# Reading a nanobody interface, variant by variant

The starting design is a 118-residue nanobody with no reliably predicted position on its target, a bacterial enzyme of the catechol 2,3-dioxygenase-like lactoylglutathione lyase family.

Target sequence: MQIQFIAGYGPIGPDPAATRRFWGDVIGLELDEIAPDYFHARDLDGAKVFGLWPLSQAAEATFGTAEWPADLPVPQSWIEFELESPEAVAAGAAELAEKGQRILVGPKVEPWGQSTARLLSPEGILVGLSYLPSFHES

Starting nanobody: EVQLVESGGGLVQPGGSLRLSCAASGFTFSNFDMSWVRQAPGKGLEWIGRIWFTGSTYYNPSLQSLVTISRDNSKNTLYLQMNSLRAEDTATYYCARLEGPFFAKIYWGQGTTVTVSS

The two are predicted to dock like this:
Amino acid sequence: MQIQFIAGYGPIGPDPAATRRFWGDVIGLELDEIAPDYFHARDLDGAKVFGLWPLSQAAEATFGTAEWPADLPVPQSWIEFELESPEAVAAGAAELAEKGQRILVGPKVEPWGQSTARLLSPEGILVGLSYLPSFHES
Amino acid sequence: EVQLVESGGGLVQPGGSLRLSCAASGFTFSNFDMSWVRQAPGKGLEWIGRIWFTGSTYYNPSLQSLVTISRDNSKNTLYLQMNSLRAEDTATYYCARLEGPFFAKIYWGQGTTVTVSS
Repeated sequence: MQIQFIAGYGPIGPDPAATRRFWGDVIGLELDEIAPDYFHARDLDGAKVFGLWPLSQAAEATFGTAEWPADLPVPQSWIEFELESPEAVAAGAAELAEKGQRILVGPKVEPWGQSTARLLSPEGILVGLSYLPSFHES
Repeated sequence: EVQLVESGGGLVQPGGSLRLSCAASGFTFSNFDMSWVRQAPGKGLEWIGRIWFTGSTYYNPSLQSLVTISRDNSKNTLYLQMNSLRAEDTATYYCARLEGPFFAKIYWGQGTTVTVSS
């Protein structure tokens, strides 16, 4: 698969207030709350999104439920890689599965048009493959 | 064109209940996550909760026992049920369409005002 850029990166945690205080007040990022308890860093380069993601919402995005499965490592961070097309996300997920990786969700096209697939790294990082059309518009 | 129109606001006594509606048009409502947000006079925005296109919900923990968000995809309508209202719940209430879990594009309604007063 051909990774274009980092679509998103950030912490995952069970206590959004503690996460907000650390990254906003201690580290000093300017944060916008773009959904309940989910924050983006304002005007921060290096990735398209630096996002503070509540664990329950990451579980919802991955498994369709608010509880992270007890038999899987609990992630403390996430990274999403942007690929060139929806077909590239599907092919990338198939390649990872053929290499013995457990794909936790997808490949699928979300109702808003994003193609996604997610897995855990050996470090317990929640890793995503992404094609989001708005990231490729000029 | 995406349109979100809130209704059902007004004057209500402390301890009362109120149901707000948000009529959606210009997009396939059943495909999108939706949210309720409020803004008290002179204050910043406060997220109330989110409802996924699947019907799953996530609430601001401080409001969780007082509010219920629901949707009726056949009527393209989002609902906010509020119970045990207090003076501090006086605010303009907005419906919002979310553009996915990690990017910042949000479409806002025009708001409906709720006043909680004796």

All structures and outcomes here are computed from predicted interfaces rather than measured. Numbering runs sequentially along each chain, without an antibody scheme. Mutations are always in the binder, whose recognition loops are CDR1, CDR2 and CDR3. Each variant is compared with the parent sequence, the best design so far, and its mutations carry forward only where stated.

## G100L and F103M

In the G100L/F103M variant, predicted recognition of the target is poorer than in the parent sequence. CDR3 trades a flexible glycine for leucine and an aromatic ring for methionine. Neither design docks reliably, so contacts cannot explain the decline.

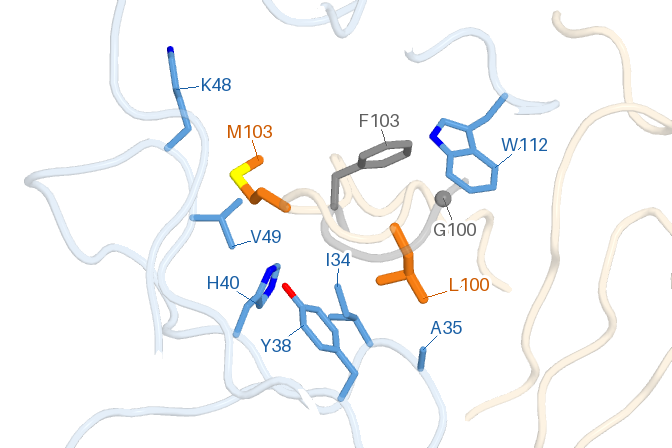
G100L and F103M, with old side chains gray, new ones orange and target residues, including I34, Y38 and W112, blue. The close-ups each come from a single predicted structure, whose polar contacts are dashed; the description keeps to bonds found in a majority of the models.

## R50K and Y58T

Bottom line on R50K with Y58T: poorer predicted binding. In CDR2, lysine keeps the positive charge, while threonine keeps a hydroxyl but lacks tyrosine's ring and reach. The binder's placement remains uncertain, as does the cause.

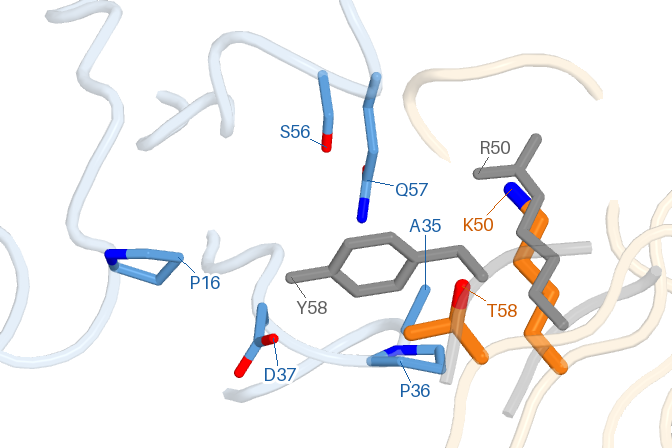
R50K and Y58T with target P36, D37 and Q57.

## S56Y and F103S

Our model estimates that S56Y with F103S leaves binding about the same. This variant does take a defined position, with Y56 in CDR2 against target E60 and A66, and S103 in CDR3 grazing target I34. A clearer pose need not mean a better design.

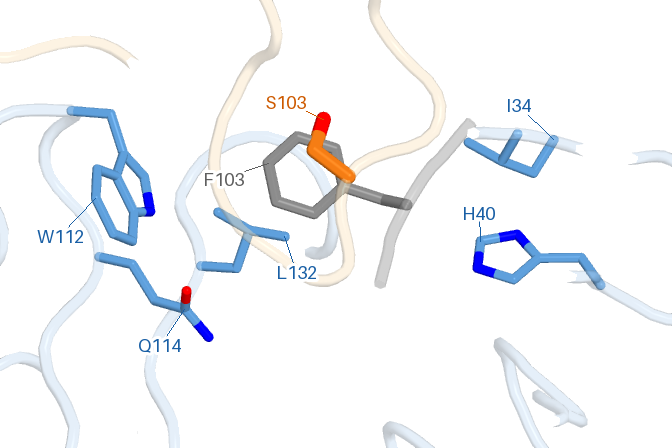
F103S with target I34, H40 and W112.

## Y58G

Y58G is predicted to be unfavorable for binding. Removing this CDR2 side chain may cost contact surface or loosen the backbone, but neither design has a dependable pose to check this against.

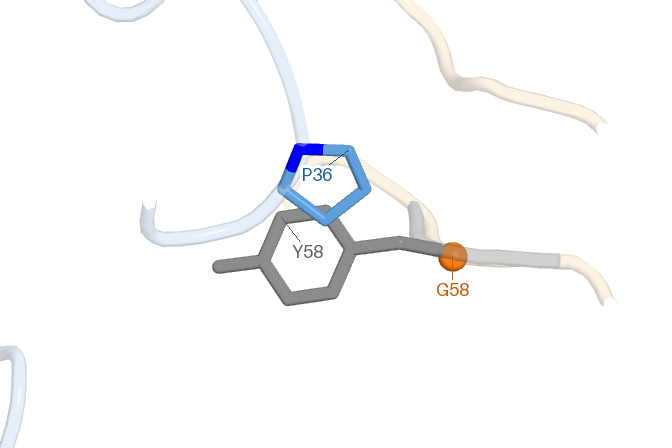
Y58G with target P36, the old binder laid onto the new pose.

## P101Y and F103K

The computed outcome of P101Y with F103K is a less stable complex. CDR3 exchanges a rigid proline for a large aromatic residue and a hydrophobic ring for a positive charge. Docking stays unresolved, leaving no contacts to interpret.

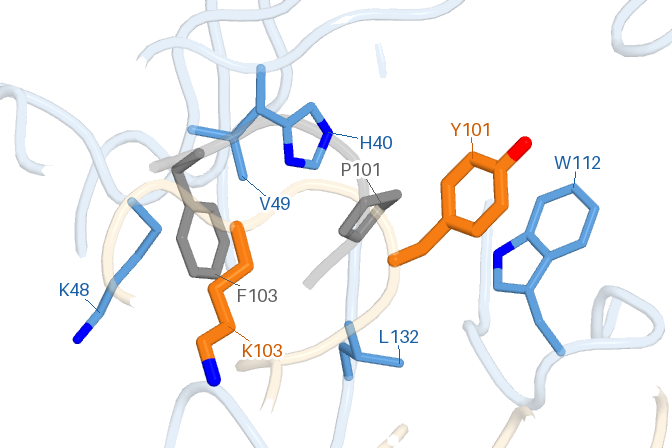
P101Y and F103K with target H40, V49 and W112, the old binder laid onto the new pose.

## F53Y and P101E

In the F53Y/P101E variant, predicted recognition is greatly improved. The binder now settles into place, with Y53 in CDR2 resting on target P111. In CDR3, E101 lies against target W53 and hydrogen-bonds to it, while making a backbone hydrogen bond with target Y38. These bonds plausibly help locate the loop, though this comparison cannot divide the credit. Both mutations enter the parent sequence.

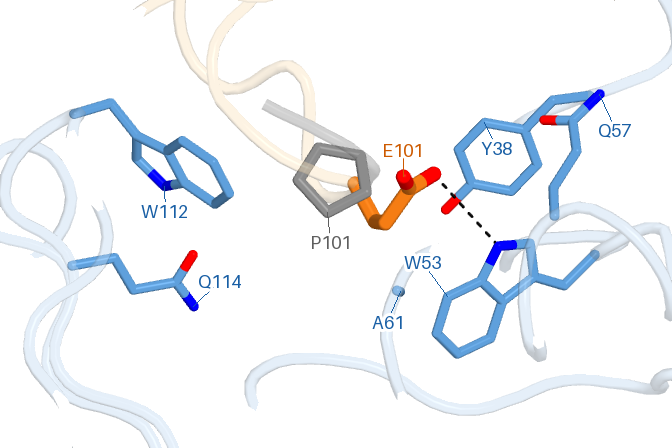
P101E with target Y38, W53 and W112.

## N31D and E99I

For N31D with E99I, the bottom line is essentially unaffected predicted binding. Binder residue 31, in CDR1, stays against target P111. In CDR3, I99 leans on target W112, which E99 only brushes, and binder Y53 gains a hydrogen bond to target E110. The added contacts bring no clear advantage.

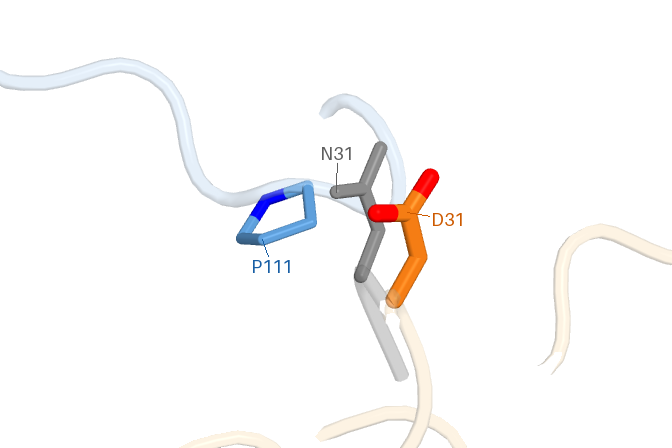
N31D with target P111.

## W52N and E101W

Our model estimates that W52N with E101W sharply diminishes binding. In the parent sequence, binder W52 covers target Q57 and E60, and binder E101 bonds with target Y38 and W53. The variant has no settled position. Lost aromatic surface at 52, excess bulk at 101, or both could be responsible.

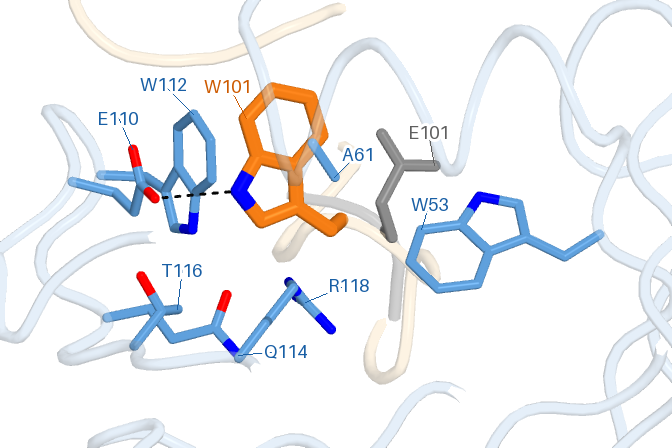
E101W with target W53, W112 and R118.

## Y58N and E101D

Y58N with E101D is predicted to be strongly unfavorable for binding. The parent's Y58 lies across target P36 and D37 and hydrogen-bonds to D37, whereas the variant cannot be placed reliably. Both replacements are polar but shorter, so they may fail to reach target D37 and W53, respectively.

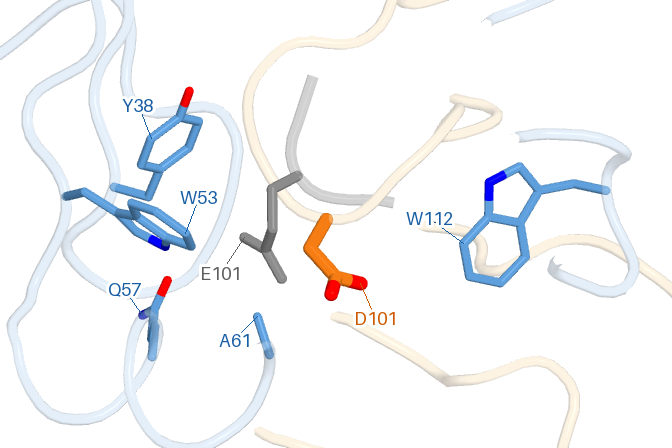
E101D with target Y38, W53 and Q57.

## N31F and S56K

The modelled outcome of N31F with S56K is a greatly destabilized complex. The parent's N31 rests on target P111 and its S56 hydrogen-bonds to target E60, but the variant loses that defined pose. Although lysine complements glutamate in charge, it may not reproduce serine's short-range bond. The bulkier F31 could also contribute.

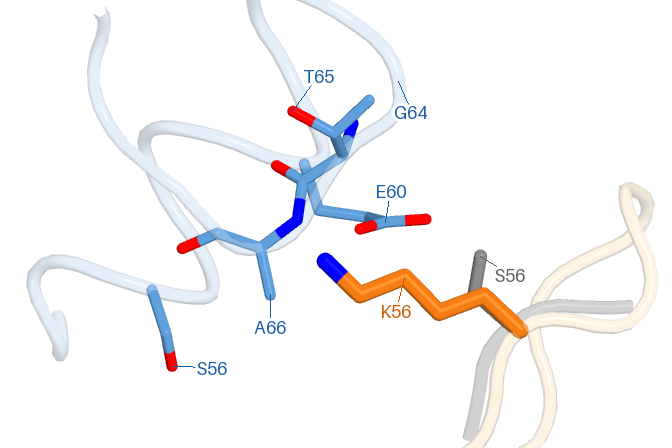
S56K with target E60, G64 and A66, the variant laid onto the earlier design's pose.

## N31D and T54D

In the N31D/T54D variant, predicted recognition is far poorer. The parent's N31 meets target P111 and its T54 skims target E60, while the variant's docking is uncertain. Since N31D is tolerated alongside E99I, repulsion between binder D54 and target E60 is a reasonable suspicion, though T54D is not tested alone.

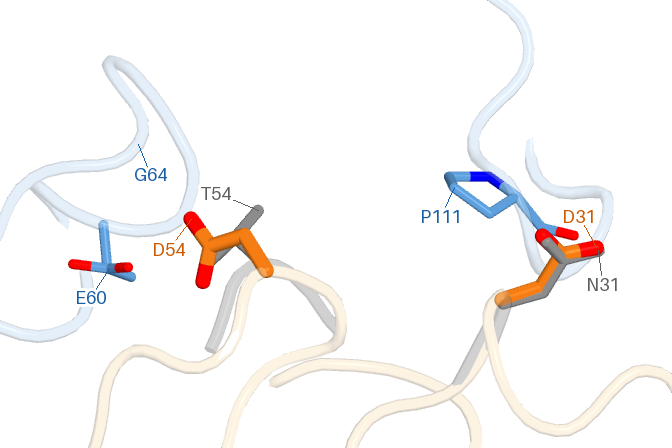
N31D and T54D with target E60, G64 and P111, the variant laid onto the earlier design's pose.

## E101P

Bottom line on E101P: poorer predicted binding. Proline keeps the backbone hydrogen bond with target Y38 and meets target W112, but gives up glutamate's packing and hydrogen bond with target W53, which may explain the cost. This variant differs from the start only by F53Y, so that mutation appears sufficient for a defined pose.

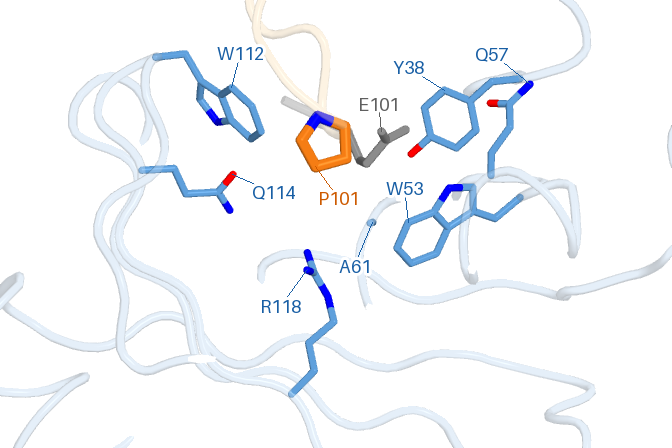
E101P with target Y38, W53 and W112.

## E99T

Our model estimates that E99T does not appreciably change binding. Either side chain only brushes target W112, and binder I106 gains contact with target I34. The negative charge at binder position 99 seems dispensable.

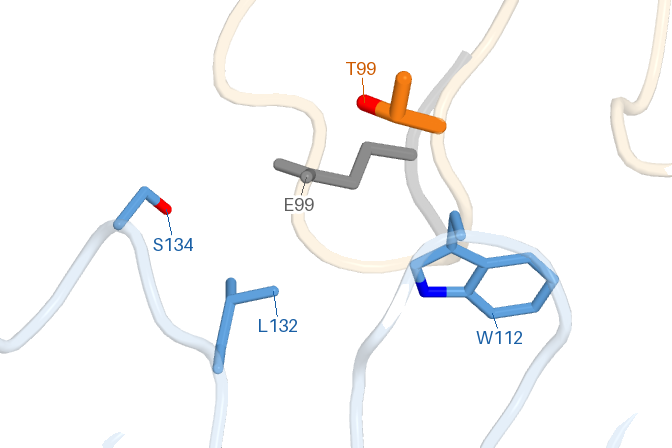
E99T with target W112, L132 and S134.

## E101Q and F103Y

E101Q with F103Y is expected to be unfavorable for binding. Like phenylalanine, binder Y103 sits against target I34, A35 and Y38, and binder I106 now also reaches I34. Binder Q101, however, loses glutamate's hydrogen bonds and only grazes target Y38, W53 and R118. That suggests glutamine is a poor stand-in, although the new hydroxyl at 103 may share the blame.

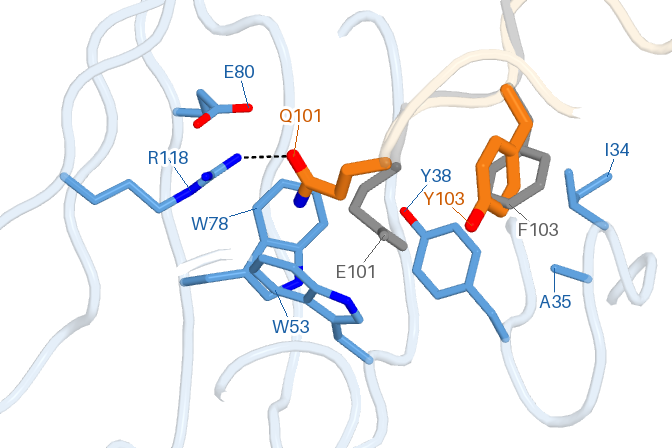
E101Q and F103Y with target I34, Y38, W53 and R118.

## F102L

The predicted outcome of F102L is a more stable complex. In CDR3, F102 occupies a largely hydrophobic pocket of target A7, V49, W78, E80, L132 and F135. Leucine keeps these contacts except E80.

Next door, binder E101 gains contact with target W78 and a salt bridge to target R118, although it also nears the like charge of target E80. The smaller leucine may let the loop seat more favorably. F102L joins the parent sequence.

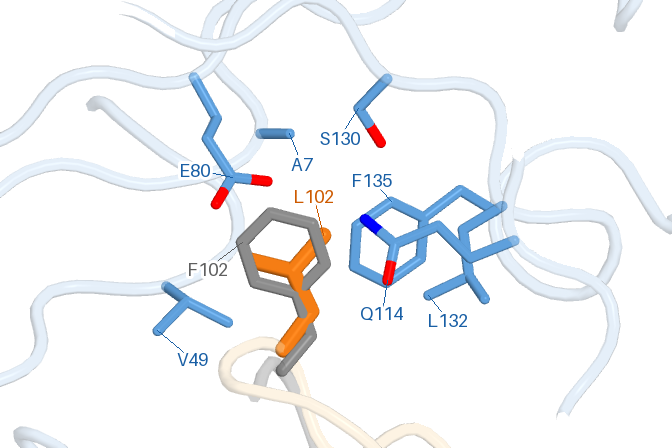
F102L with target A7, V49, L132 and F135.

## Y53R and E99R

In the Y53R/E99R variant, predicted recognition is far poorer. In the current parent sequence, Y53 has no consistent partner and E99 rests on target W112. With both arginines, no reliable pose emerges. Long, positive side chains may suit this surface badly, but the contacts do not show which matters more.

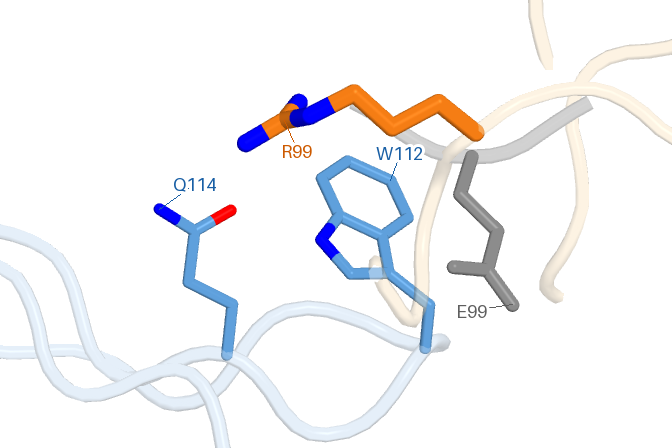
E99R with target W112 and Q114, the variant laid onto the earlier design's pose.

## E101P and I106L

For E101P with I106L, the bottom line is poorer predicted binding. Binder residue 106 only skims target I34 either way. Binder P101 nestles against target W53, A61 and W112, but cannot keep glutamate's salt bridge to target R118, a possible source of the loss.

Contacts also shift elsewhere. Binder N31 gains a hydrogen bond to the backbone of target P111, for example, while binder E99 leaves target W112 and binder L102 leaves target A7.

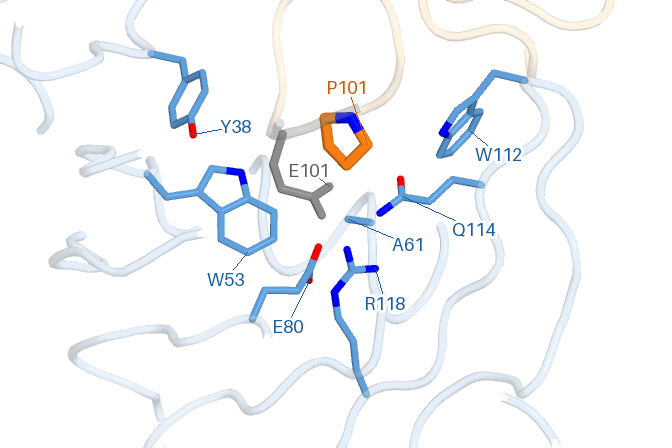
E101P with target W53, A61, W112 and R118.

## W52Y and E101P

Our model estimates that W52Y with E101P boosts binding. Binder Y52 keeps tryptophan's contact with target E60, while target Q57 passes to binder Y58. Binder P101 again trades the salt bridge for a seat against target W53, A61 and W112. Binder N31 bonds to the backbone of target P111, binder Y53 meets target W112, and binder L102 leaves target A7 and V49.

Since E101P fares worse both alone and with I106L, its value seems to depend on context. The smaller ring at 52 may allow a better joint fit of CDR2 and CDR3, or simply outweigh a cost of proline; W52Y is not tested alone. Both mutations are kept.

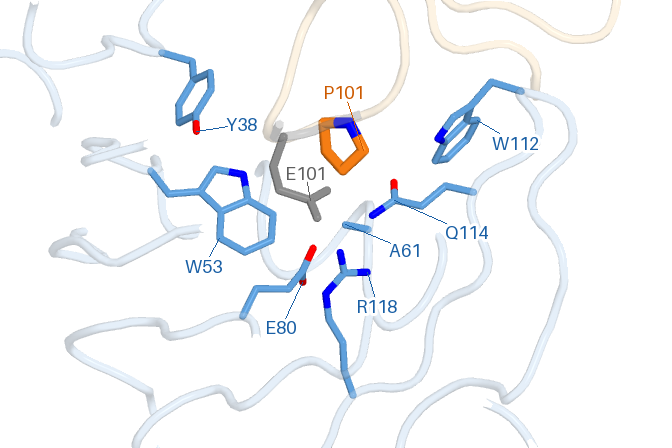
E101P with target Y38, W53, A61 and W112.

## The final design

The best design carries W52Y, F53Y and F102L, with position 101 back at its original proline. Its predicted binding is far better than the start's, and its interface is modelled with confidence.

Final sequence: EVQLVESGGGLVQPGGSLRLSCAASGFTFSNFDMSWVRQAPGKGLEWIGRIYYTGSTYYNPSLQSLVTISRDNSKNTLYLQMNSLRAEDTATYYCARLEGPLFAKIYWGQGTTVTVSS

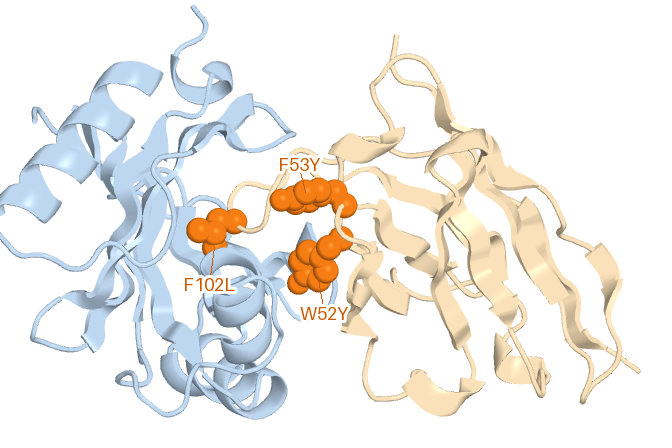
The whole final complex, with the target pale blue, the binder pale orange and side chains that differ from the start as orange spheres.

## What this target wants from a binder

The predictions favor a hydrophobic CDR3 tip held by backbone hydrogen bonds. In the final design, binder L102 makes those bonds with target Y38 and H40 and lies against target Y38, W53 and W78. Binder F103 now fills the pocket around target A7, V49, L132 and F135, previously home to residue 102, while binder A104 and I106 cover target I34. At binder position 101, glutamate is preferred alongside W52, but the best combination pairs proline with Y52.

In CDR2, the predictions favor tyrosines: Y52 against target E60, Y53 over target P111 and W112, and Y58 across target P36, D37 and Q57. Small polar residues add hydrogen bonds, from binder S56 to target E60 and from binder N31 to the backbone of target P111. The binder's framework contributes too, with W47 lying along target E33 to P36.

The predictions argue against stripping the ring from binder position 58. On the evidence of paired mutations only, they also disfavor asparagine at 52, aspartate at 54, lysine at 56, arginines at 53 and 99, and aromatics, aspartate or glutamine at 101.